# Editing a minibinder against the flagellar protein FliS

Target, FliS from a Planctomycetaceae bacterium: MSGLSAYQQVSTRQLTRIDLLVALYDTTLRSLKRGATLLIQSADEEFQQERLKATRLLLGLLSGIDPEYDEIAKNTYRLVIFALDQISEHSPRHWESAHEVISQLREGFHAIRAEANRLQATGEIPDIQAESNISLSVG

Starting binder, 64 residues: MKSLSAKDLLKRYKEIRKKKFKSPEEIEKAFAEIIKDLAEDEEDPEVKELLYELYEAYEERISN

Co-folded model of the target and the binder:
């Protein structure tokens, strides 16, 4: 049993939930970019509304992450928390930092999903659970 | 002001994740209720719909 099997055994309902999370990521990234733009434009009232929107979206993402599941989930949780902390600042650079982090999470999420699909198609188990240099030598 | 409300929501989120509830189902119900509240407060109809979809996904899992 491995942590990878939790991702590879995604049901039809889990796949729908994964697609929903991708939509949440994309919507969050648009909001984070817009918030930075509003700060540059000094549009304070619009910015406060955008911060509420971005906060709700980030909390939506956080609800789908169990930080005790494995180290990847724990790191993802920590990065979403970091993004929430960054957008509490009235600063375009903090919002851009949040955008970068969430963008990296989205790219990582796509890679995990693609690898899970590949494992289903091939039936092989590559060293995804282990780090790339970890030997799978016989114990 | 509104940022203070967001801070309260984040604190509740962290407390739920610390597993102070008695079962995983209670944890998911607590998140579903928070997501529903977020959706009801959201003014952007695209985001509101997305948050409601997330809430409904949690409700379907909890019911089964």
């Amino acid at each position: 049993m491995s942590g990878l099997s939790a991702y590879q055994q995604v049901s039809t309902r889990q796949l729908t939930r994964i697609d929903l999370l991708v939509a949440l990521y994309d919507t969050t990234l648009r909001s984070l970019k817009r918030g930075a733009t509003l700060l540059i434009q000094s549009a304070d009232e619009e910015f406060q509304q955008e911060r509420l929107k971005a906060t709700r979206l980030l909390l939506g993402l956080l609800s789908g992450i169990d930080p005790e599941y494995d180290e990847i989930a724990k790191n993802t949780y920590r990065l979403v928390i970091f993004a929430l902390d960054q957008i509490s600042e009235h600063s375009p650079r903090h919002w851009e930092s949040a955008h970068e982090v969430i963008s990296q999470l989205r790219e990582g999420f796509h890679a995990i999903r693609a690898e899970a699909n590949r494992l289903q198609a091939t039936g092989e188990i590559p060293d995804i659970q282990a780090e790339s240099n970890i030997s799978l030598s016989v114990g | 002001m509104k940022s203070l409300s967001a801070k309260d929501l984040l604190k509740r989120y962290k407390e739920i994740r610390k597993k102070k509830f008695k079962s995983p189902e209670e944890i998911e119900k607590a998140f579903a209720e928070i997501i529903k509240d977020l959706a009801e407060d959201e003014e952007d109809p695209e985001v509101k719909e997305l948050l409601y979809e997330l809430y409904e996904a949690y409700e379907e899992r909890i019911s089964n």

The site is mostly helical. It includes nonpolar target residues such as L20, A23, L24, L57 and L59, the small residues G60, S63 and G64, and the positively charged R30, K53 and R56. The binder meets it with three helices and the loop joining helices 2 and 3.

All structures here are modeled, and every effect on binding is a prediction rather than a measurement. Each trial edits the best design so far, called the parent. Edits always name binder residues.

## Trial 1: L38M

With the starting design as the baseline, L38M greatly raises predicted affinity. In helix 2, the leucine and its replacement both rest against target R56 and L59. Elsewhere, binder L51 gains contact with R56, while binder L9 leaves target L59, binder Y13 leaves target S63, and binder R17 loses its salt bridge to target D66. The flexible, unbranched methionine may fit this surface better, though the contacts alone do not explain so large a gain. This design becomes the parent.

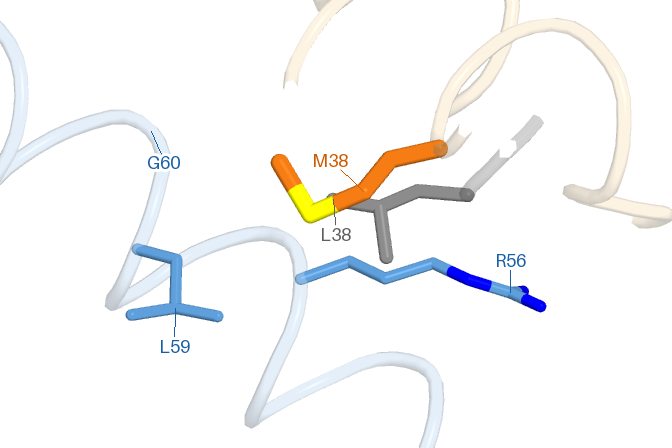
L38M beside target R56, L59 and G60, with the old side chain gray, the new one orange and target residues blue. Only one of the repeated predictions is pictured each time, with dashes for its possible hydrogen bonds; only those that persist from model to model count as bonds in the text.

## Trial 2: E46A+A57V

In terms of predicted binding, E46A+A57V is neither a gain nor a loss. Both positions lie in helix 3. Alanine at 46 gives up the salt bridge to target R30, and position 57 trades a faint contact with target R17 for one with target L20. The binder repositions, and its L51 leaves target R56. The R30 bridge appears dispensable, unless the valine compensates. The parent stays.

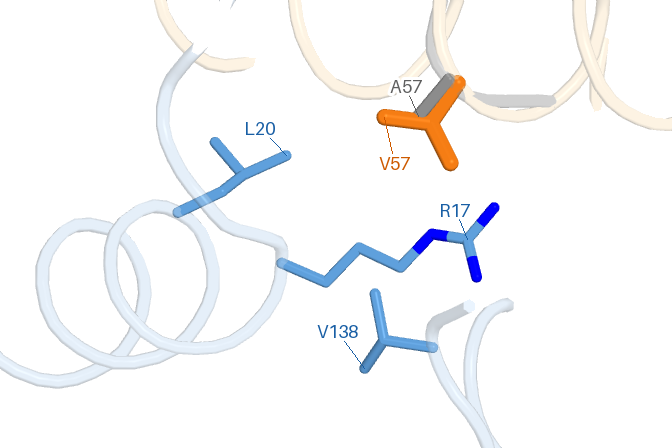
A57V with target R17, L20 and V138.

## Trial 3: D44Y+E46S

Computationally, the binder carrying D44Y+E46S binds far less favorably than the parent, and its placement becomes uncertain. In the parent, loop residue D44 lies against target K53 and pairs with its charge, while E46 pairs with target R30. Both negative charges are now gone. Since trial 2 tolerates losing E46, suspicion falls on the bulky, neutral tyrosine at 44, but that edit is not tested alone. Neither is kept.

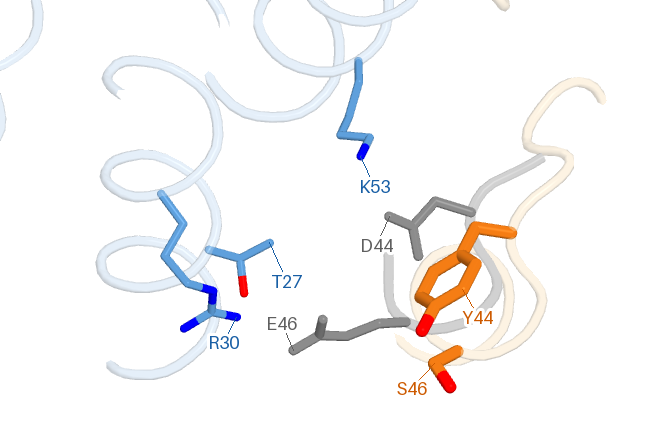
D44Y+E46S laid onto the parent's pose, with target T27, R30 and K53.

## Trial 4: E43Q+L54Q

Predicted binding after E43Q+L54Q remains comparable. Loop position 43 only grazes the target either way. In helix 3, L54 sits against target L20, L24 and G60; glutamine gives up the leucines but stays on G60 and hydrogen-bonds to its backbone. Binder L51 loses target R56, and binder Y58 loses its bond to target G64. The new hydrogen bond may offset these losses. The parent is unchanged.

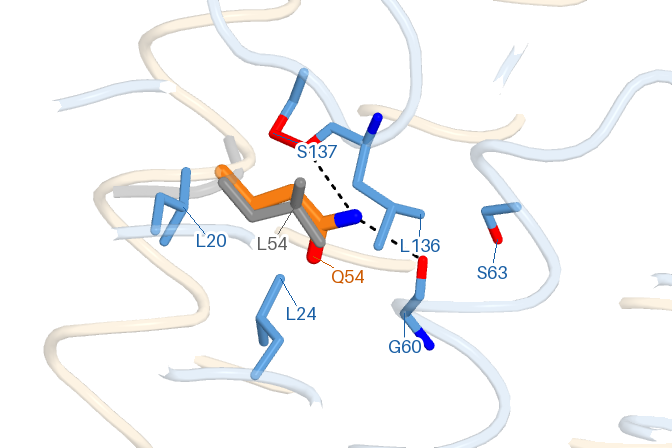
L54Q among target L20, L24, G60, S63, L136 and S137.

## Trial 5: M38E+L50F

The binder is changed by M38E+L50F, and the prediction is severe impairment, with no reliable placement on the target. Glutamate puts a charge where methionine covers target L59 and R56. Phenylalanine puts a ring where L50, in helix 3, fits against target L20, A23, L24 and T27. Burying a charge and crowding a snug patch are both plausible costs, and this trial cannot separate them. Both edits are dropped.

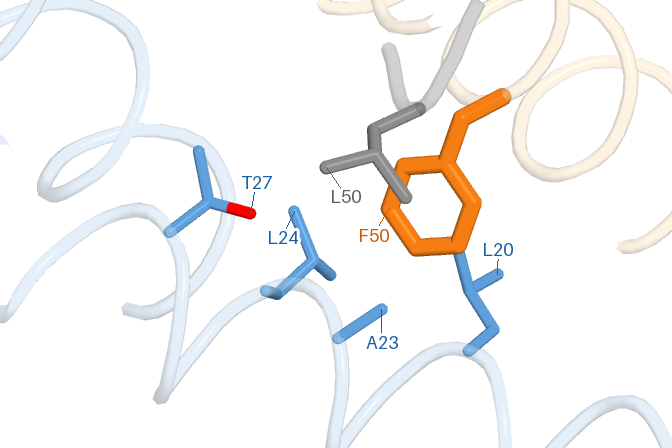
L50F laid onto the parent's pose, with target L20, A23, L24 and T27.

## Trial 6: A6N+E46W

With A6N+E46W, the modeled hold on the target loosens sharply. Asparagine in helix 1 keeps alanine's contact with target T55 and adds a hydrogen bond to it. Tryptophan trades the salt bridge to target R30 for contact and a hydrogen bond with target T27. The binder moves, and its L51 leaves target R56. New hydrogen bonds do not guarantee a better design; these may come at the expense of the overall fit. The parent stays.

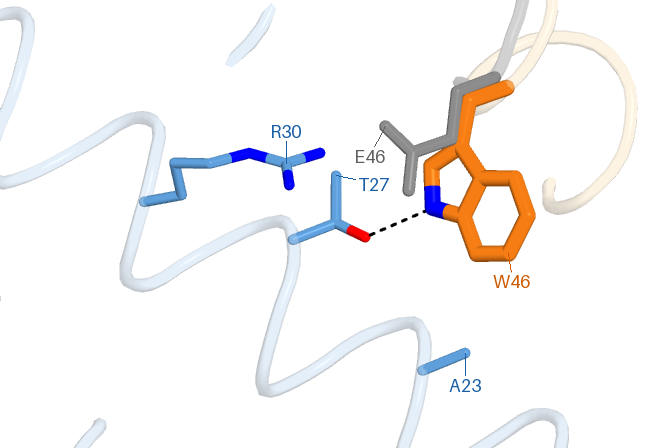
E46W near target A23, T27 and R30.

## Trial 7: D41E

Relative to the parent, D41E lowers predicted affinity. Aspartate in helix 2 only brushes target R56, whereas the longer glutamate forms a salt bridge with it. Binder Y13 also regains target S63. These gains do not explain the decline. One possibility is competition with binder E42, which already pairs with R56. D41 is retained.

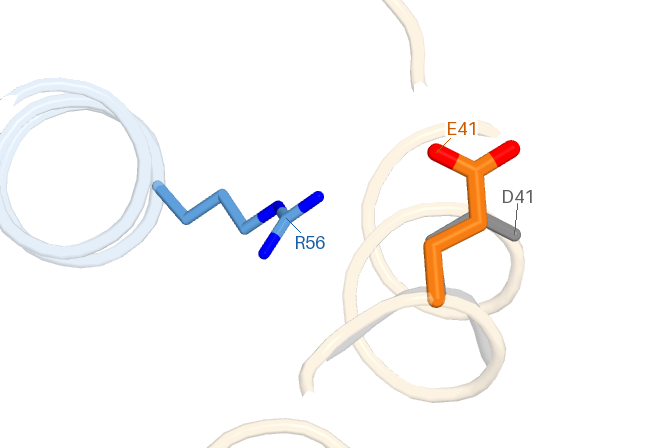
D41E beside target R56.

## Trial 8: M38T+L54F

For predicted binding, M38T+L54F is a large step backward. The short threonine hydrogen-bonds to target R56 but no longer covers target L59. Phenylalanine keeps target L20 and L24, adds L21 and G64, and leaves G60. The binder settles differently, breaking the salt bridge from its E46 to target R30 and the hydrogen bonds from its Y58 to target S63. Shrinking one nonpolar side chain while enlarging another may tilt the helices. Neither edit is kept.

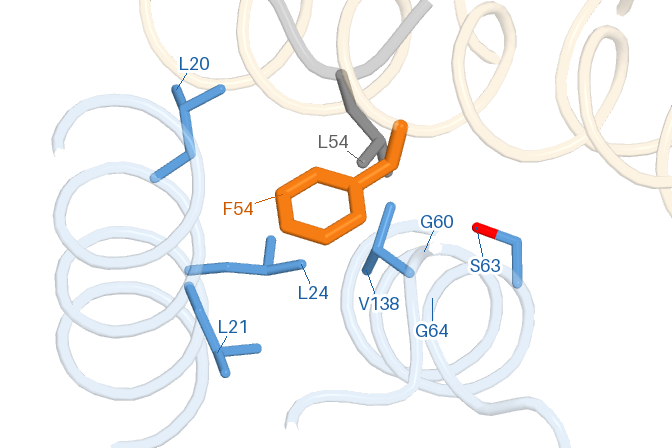
L54F among target L20, L21, L24, G60, S63, G64 and V138.

## Trial 9: Y13K+F31L

The binder carrying Y13K+F31L is computed to bind much worse than the parent, and where it sits is unclear. In the parent, Y13 of helix 1 covers target L59 and L62, and F31 of helix 2 meets target S63. Lysine brings a charge to a nonpolar patch, and leucine offers less surface than phenylalanine. Losing either ring could be responsible, so both remain.

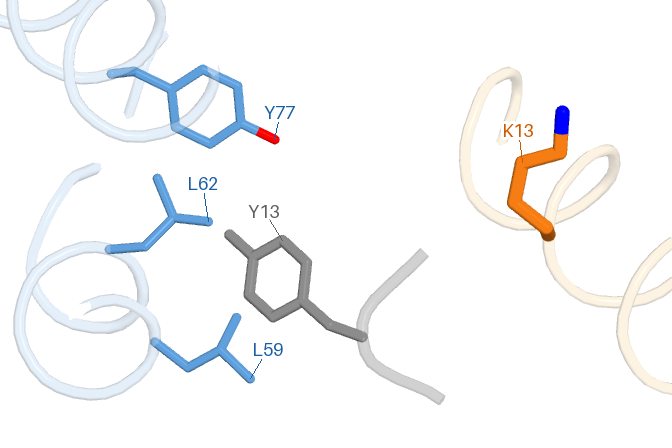
Y13K laid onto the parent's pose, with target L59, L62 and Y77.

## Trial 10: E53M+E60D

After E53M+E60D, modeled binding stays about level. Both edits fall in helix 3. Methionine keeps glutamate's contact with target L20 and extends to target L15, while the shorter aspartate at 60 loses a salt bridge to target R17. The changes may cancel, or both may matter little. The parent stands.

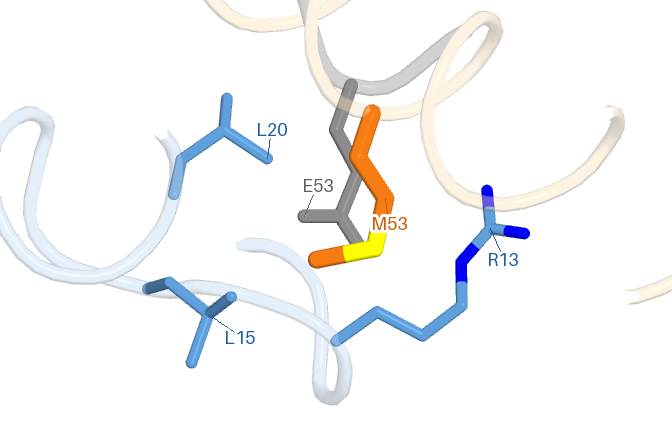
E53M with target R13, L15 and L20.

## Trial 11: A6P+L10M

The edits A6P+L10M bring a predicted enhancement of binding. Both lie in helix 1. Proline keeps alanine's contact with target T55 and adds target L52; near the start of a helix, its rigid ring is often well tolerated. Methionine keeps leucine's contact with target L84 and also reaches target L59. Broader nonpolar coverage probably helps, although neither edit can be credited alone. Both enter the parent.

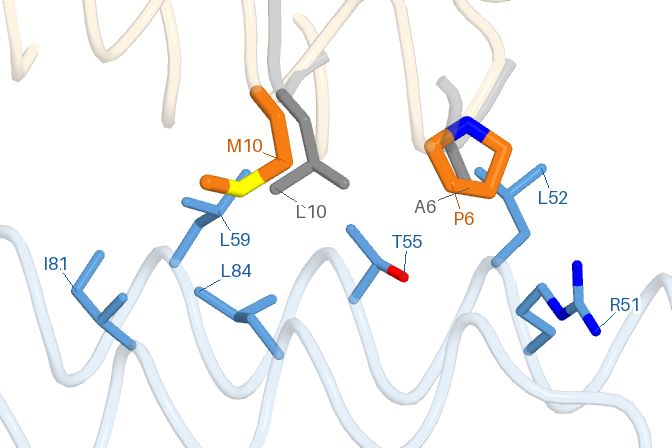
A6P+L10M with target R51, L52, T55, L59, I81 and L84.

## Trial 12: M10I+Y58K

With M10I+Y58K, the predicted grip on the target tightens. Isoleucine stays on target L84 and exchanges target L59 for T55. In helix 3, lysine keeps tyrosine's contact with target S63 and the hydrogen bond to its backbone, but drops the bonds to the S63 side chain and the backbone of target G64. Meanwhile, binder Y13 gains a hydrogen bond to the backbone of target L62, suggesting that helix 1 seats better. The pair is carried forward, with the credit unresolved.

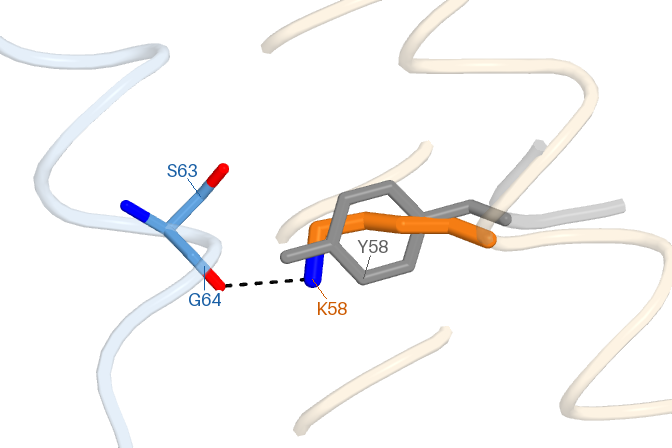
Y58K beside target S63 and G64.

## Trial 13: Y13N

Against the new parent, Y13N greatly lowers predicted affinity and leaves the binder without a dependable position. Tyrosine spans target L59, L62 and S63 and hydrogen-bonds to the L62 backbone. Asparagine is probably too short and polar to do the same. This single edit shows the importance of Y13 and suggests that its loss contributes in trial 9. Tyrosine stays.

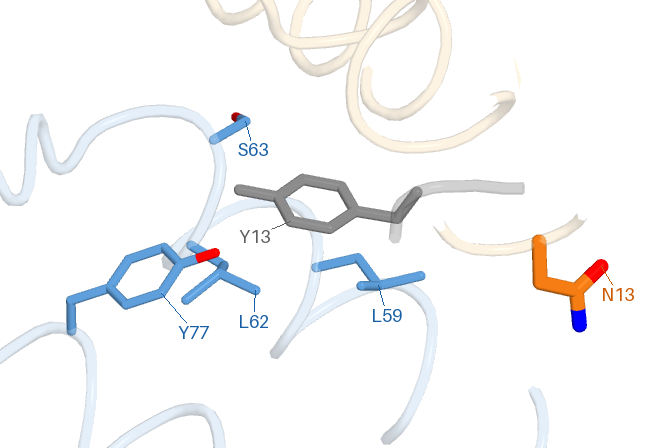
Y13N laid onto the parent's pose, with target L59, L62, S63 and Y77.

## Trial 14: E25R

In predicted binding, E25R neither gains nor loses ground. Neither side chain at this helix 2 position makes lasting contact with the target, which likely explains why even a charge reversal has little effect. The parent keeps E25.

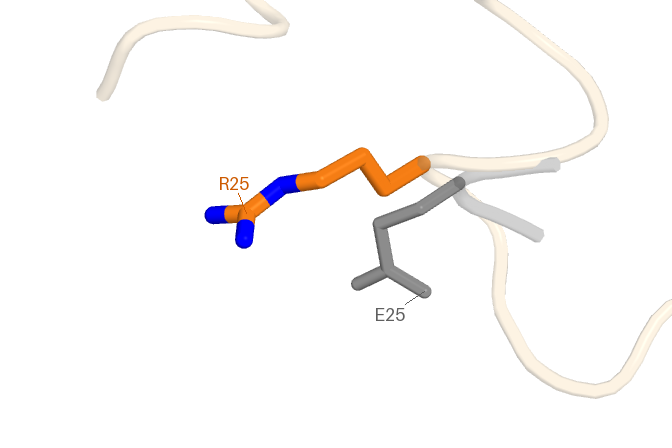
E25R, with no target residue close enough to draw.

## Trial 15: E53Q

Computationally, the binder carrying E53Q binds comparably to the parent. Glutamate only skims target L20 in this parent, and the neutral glutamine sits against it more fully. Together with trial 10, this suggests that added contact from position 53 offers little. The edit is not adopted.

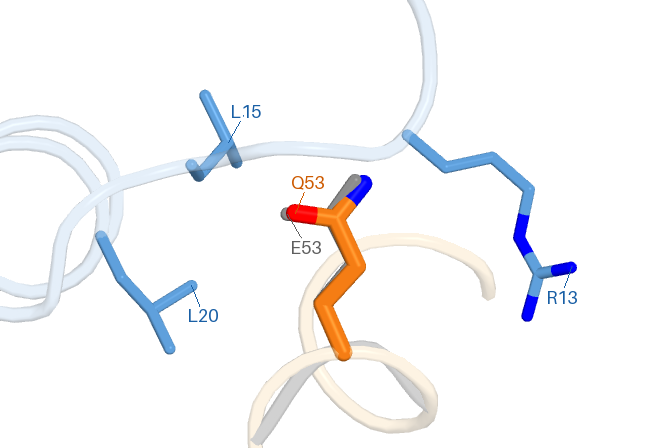
E53Q with target R13, L15 and L20, the old binder laid onto the new pose.

## Trial 16: L50F+L54V

Modeled binding after L50F+L54V deteriorates. Phenylalanine keeps leucine's contacts with target A23, L24 and T27 and adds target L20. The shorter valine, however, withdraws to glancing contact with target L20, L24 and G60. Unlike glutamine in trial 4, it offers no side-chain hydrogen bond in return. That may be the cost, but L50F also appears in trial 5 and cannot be cleared. Both leucines stay.

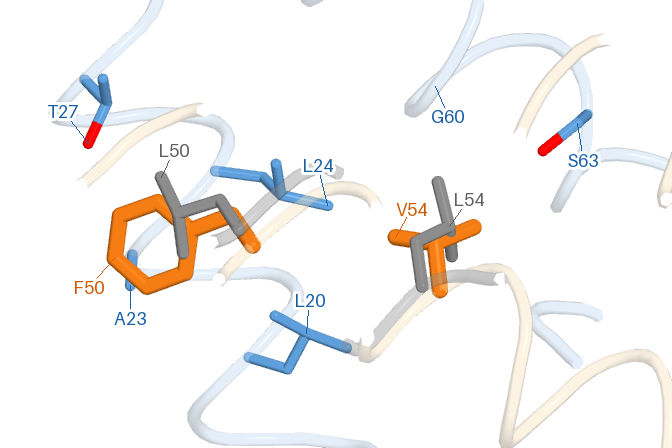
L50F+L54V with target L20, A23, L24, T27, G60 and S63.

## Trial 17: E43D

The edit E43D has no net effect on predicted binding. It shortens a loop side chain while preserving its charge, and neither version engages the target consistently. As in trial 4, this position appears permissive. The parent is unchanged.

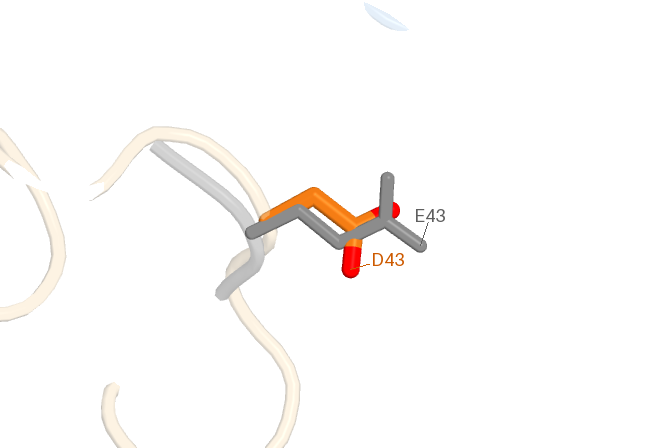
E43D, with no target residue near enough to show.

## Trial 18: E42S

With E42S, the computed hold on the target loosens. Glutamate in the loop lies along target R56 and forms a salt bridge with it, whereas the short, neutral serine only grazes it. This loop position thus seems to need length, negative charge or both. E42 is retained.

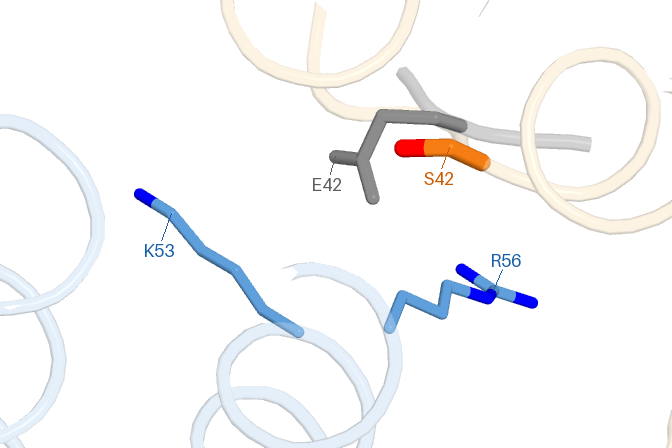
E42S near target K53 and R56.

## The final design and what the target wants

The best design comes from trial 12 and differs from the start by A6P+L10I+L38M+Y58K. It is predicted to bind far better than the starting binder, and its interface is modeled with confidence.

Final binder: MKSLSPKDLIKRYKEIRKKKFKSPEEIEKAFAEIIKDMAEDEEDPEVKELLYELYEAKEERISN

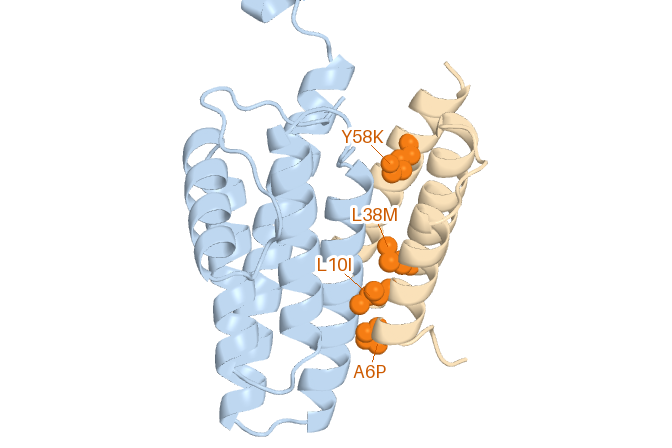
The final complex, with the target pale blue, the binder pale orange and side chains that differ from the start as orange spheres.

The predictions favor well-fitted nonpolar side chains around target L59. The clearest evidence supports methionine at binder position 38, against target R56 and L59, and tyrosine at 13, across target L59, L62 and S63. Binder P6 and I10 extend this surface over target R51, L52, T55 and L84, though each arrives with another edit.

In helix 3, the favored design keeps medium-sized aliphatic residues: V47 against target K53 and L57, L50 against A23, L24 and T27, and L54 against L20, L24 and G60. Glutamine at 54 appears tolerable without offering a gain.

Polar contacts complete the interface. Binder E42 pairs with target R56 and, with less direct evidence of its value, binder D44 pairs with target K53. Binder Y13, R17 and K58 hydrogen-bond to the backbones of target L62, I65 and S63, respectively. Positions 25, 43 and 53 tolerate the changes tried.

The predictions argue against shrinking Y13 or E42 and against lengthening D41. From paired edits, they also advise caution with polar residues at 6 or 38, lysine at 13, valine at 54, and aromatic rings at 44, 46, 50 or 54. On this target, the models favor a good overall fit above simply adding hydrogen bonds or salt bridges.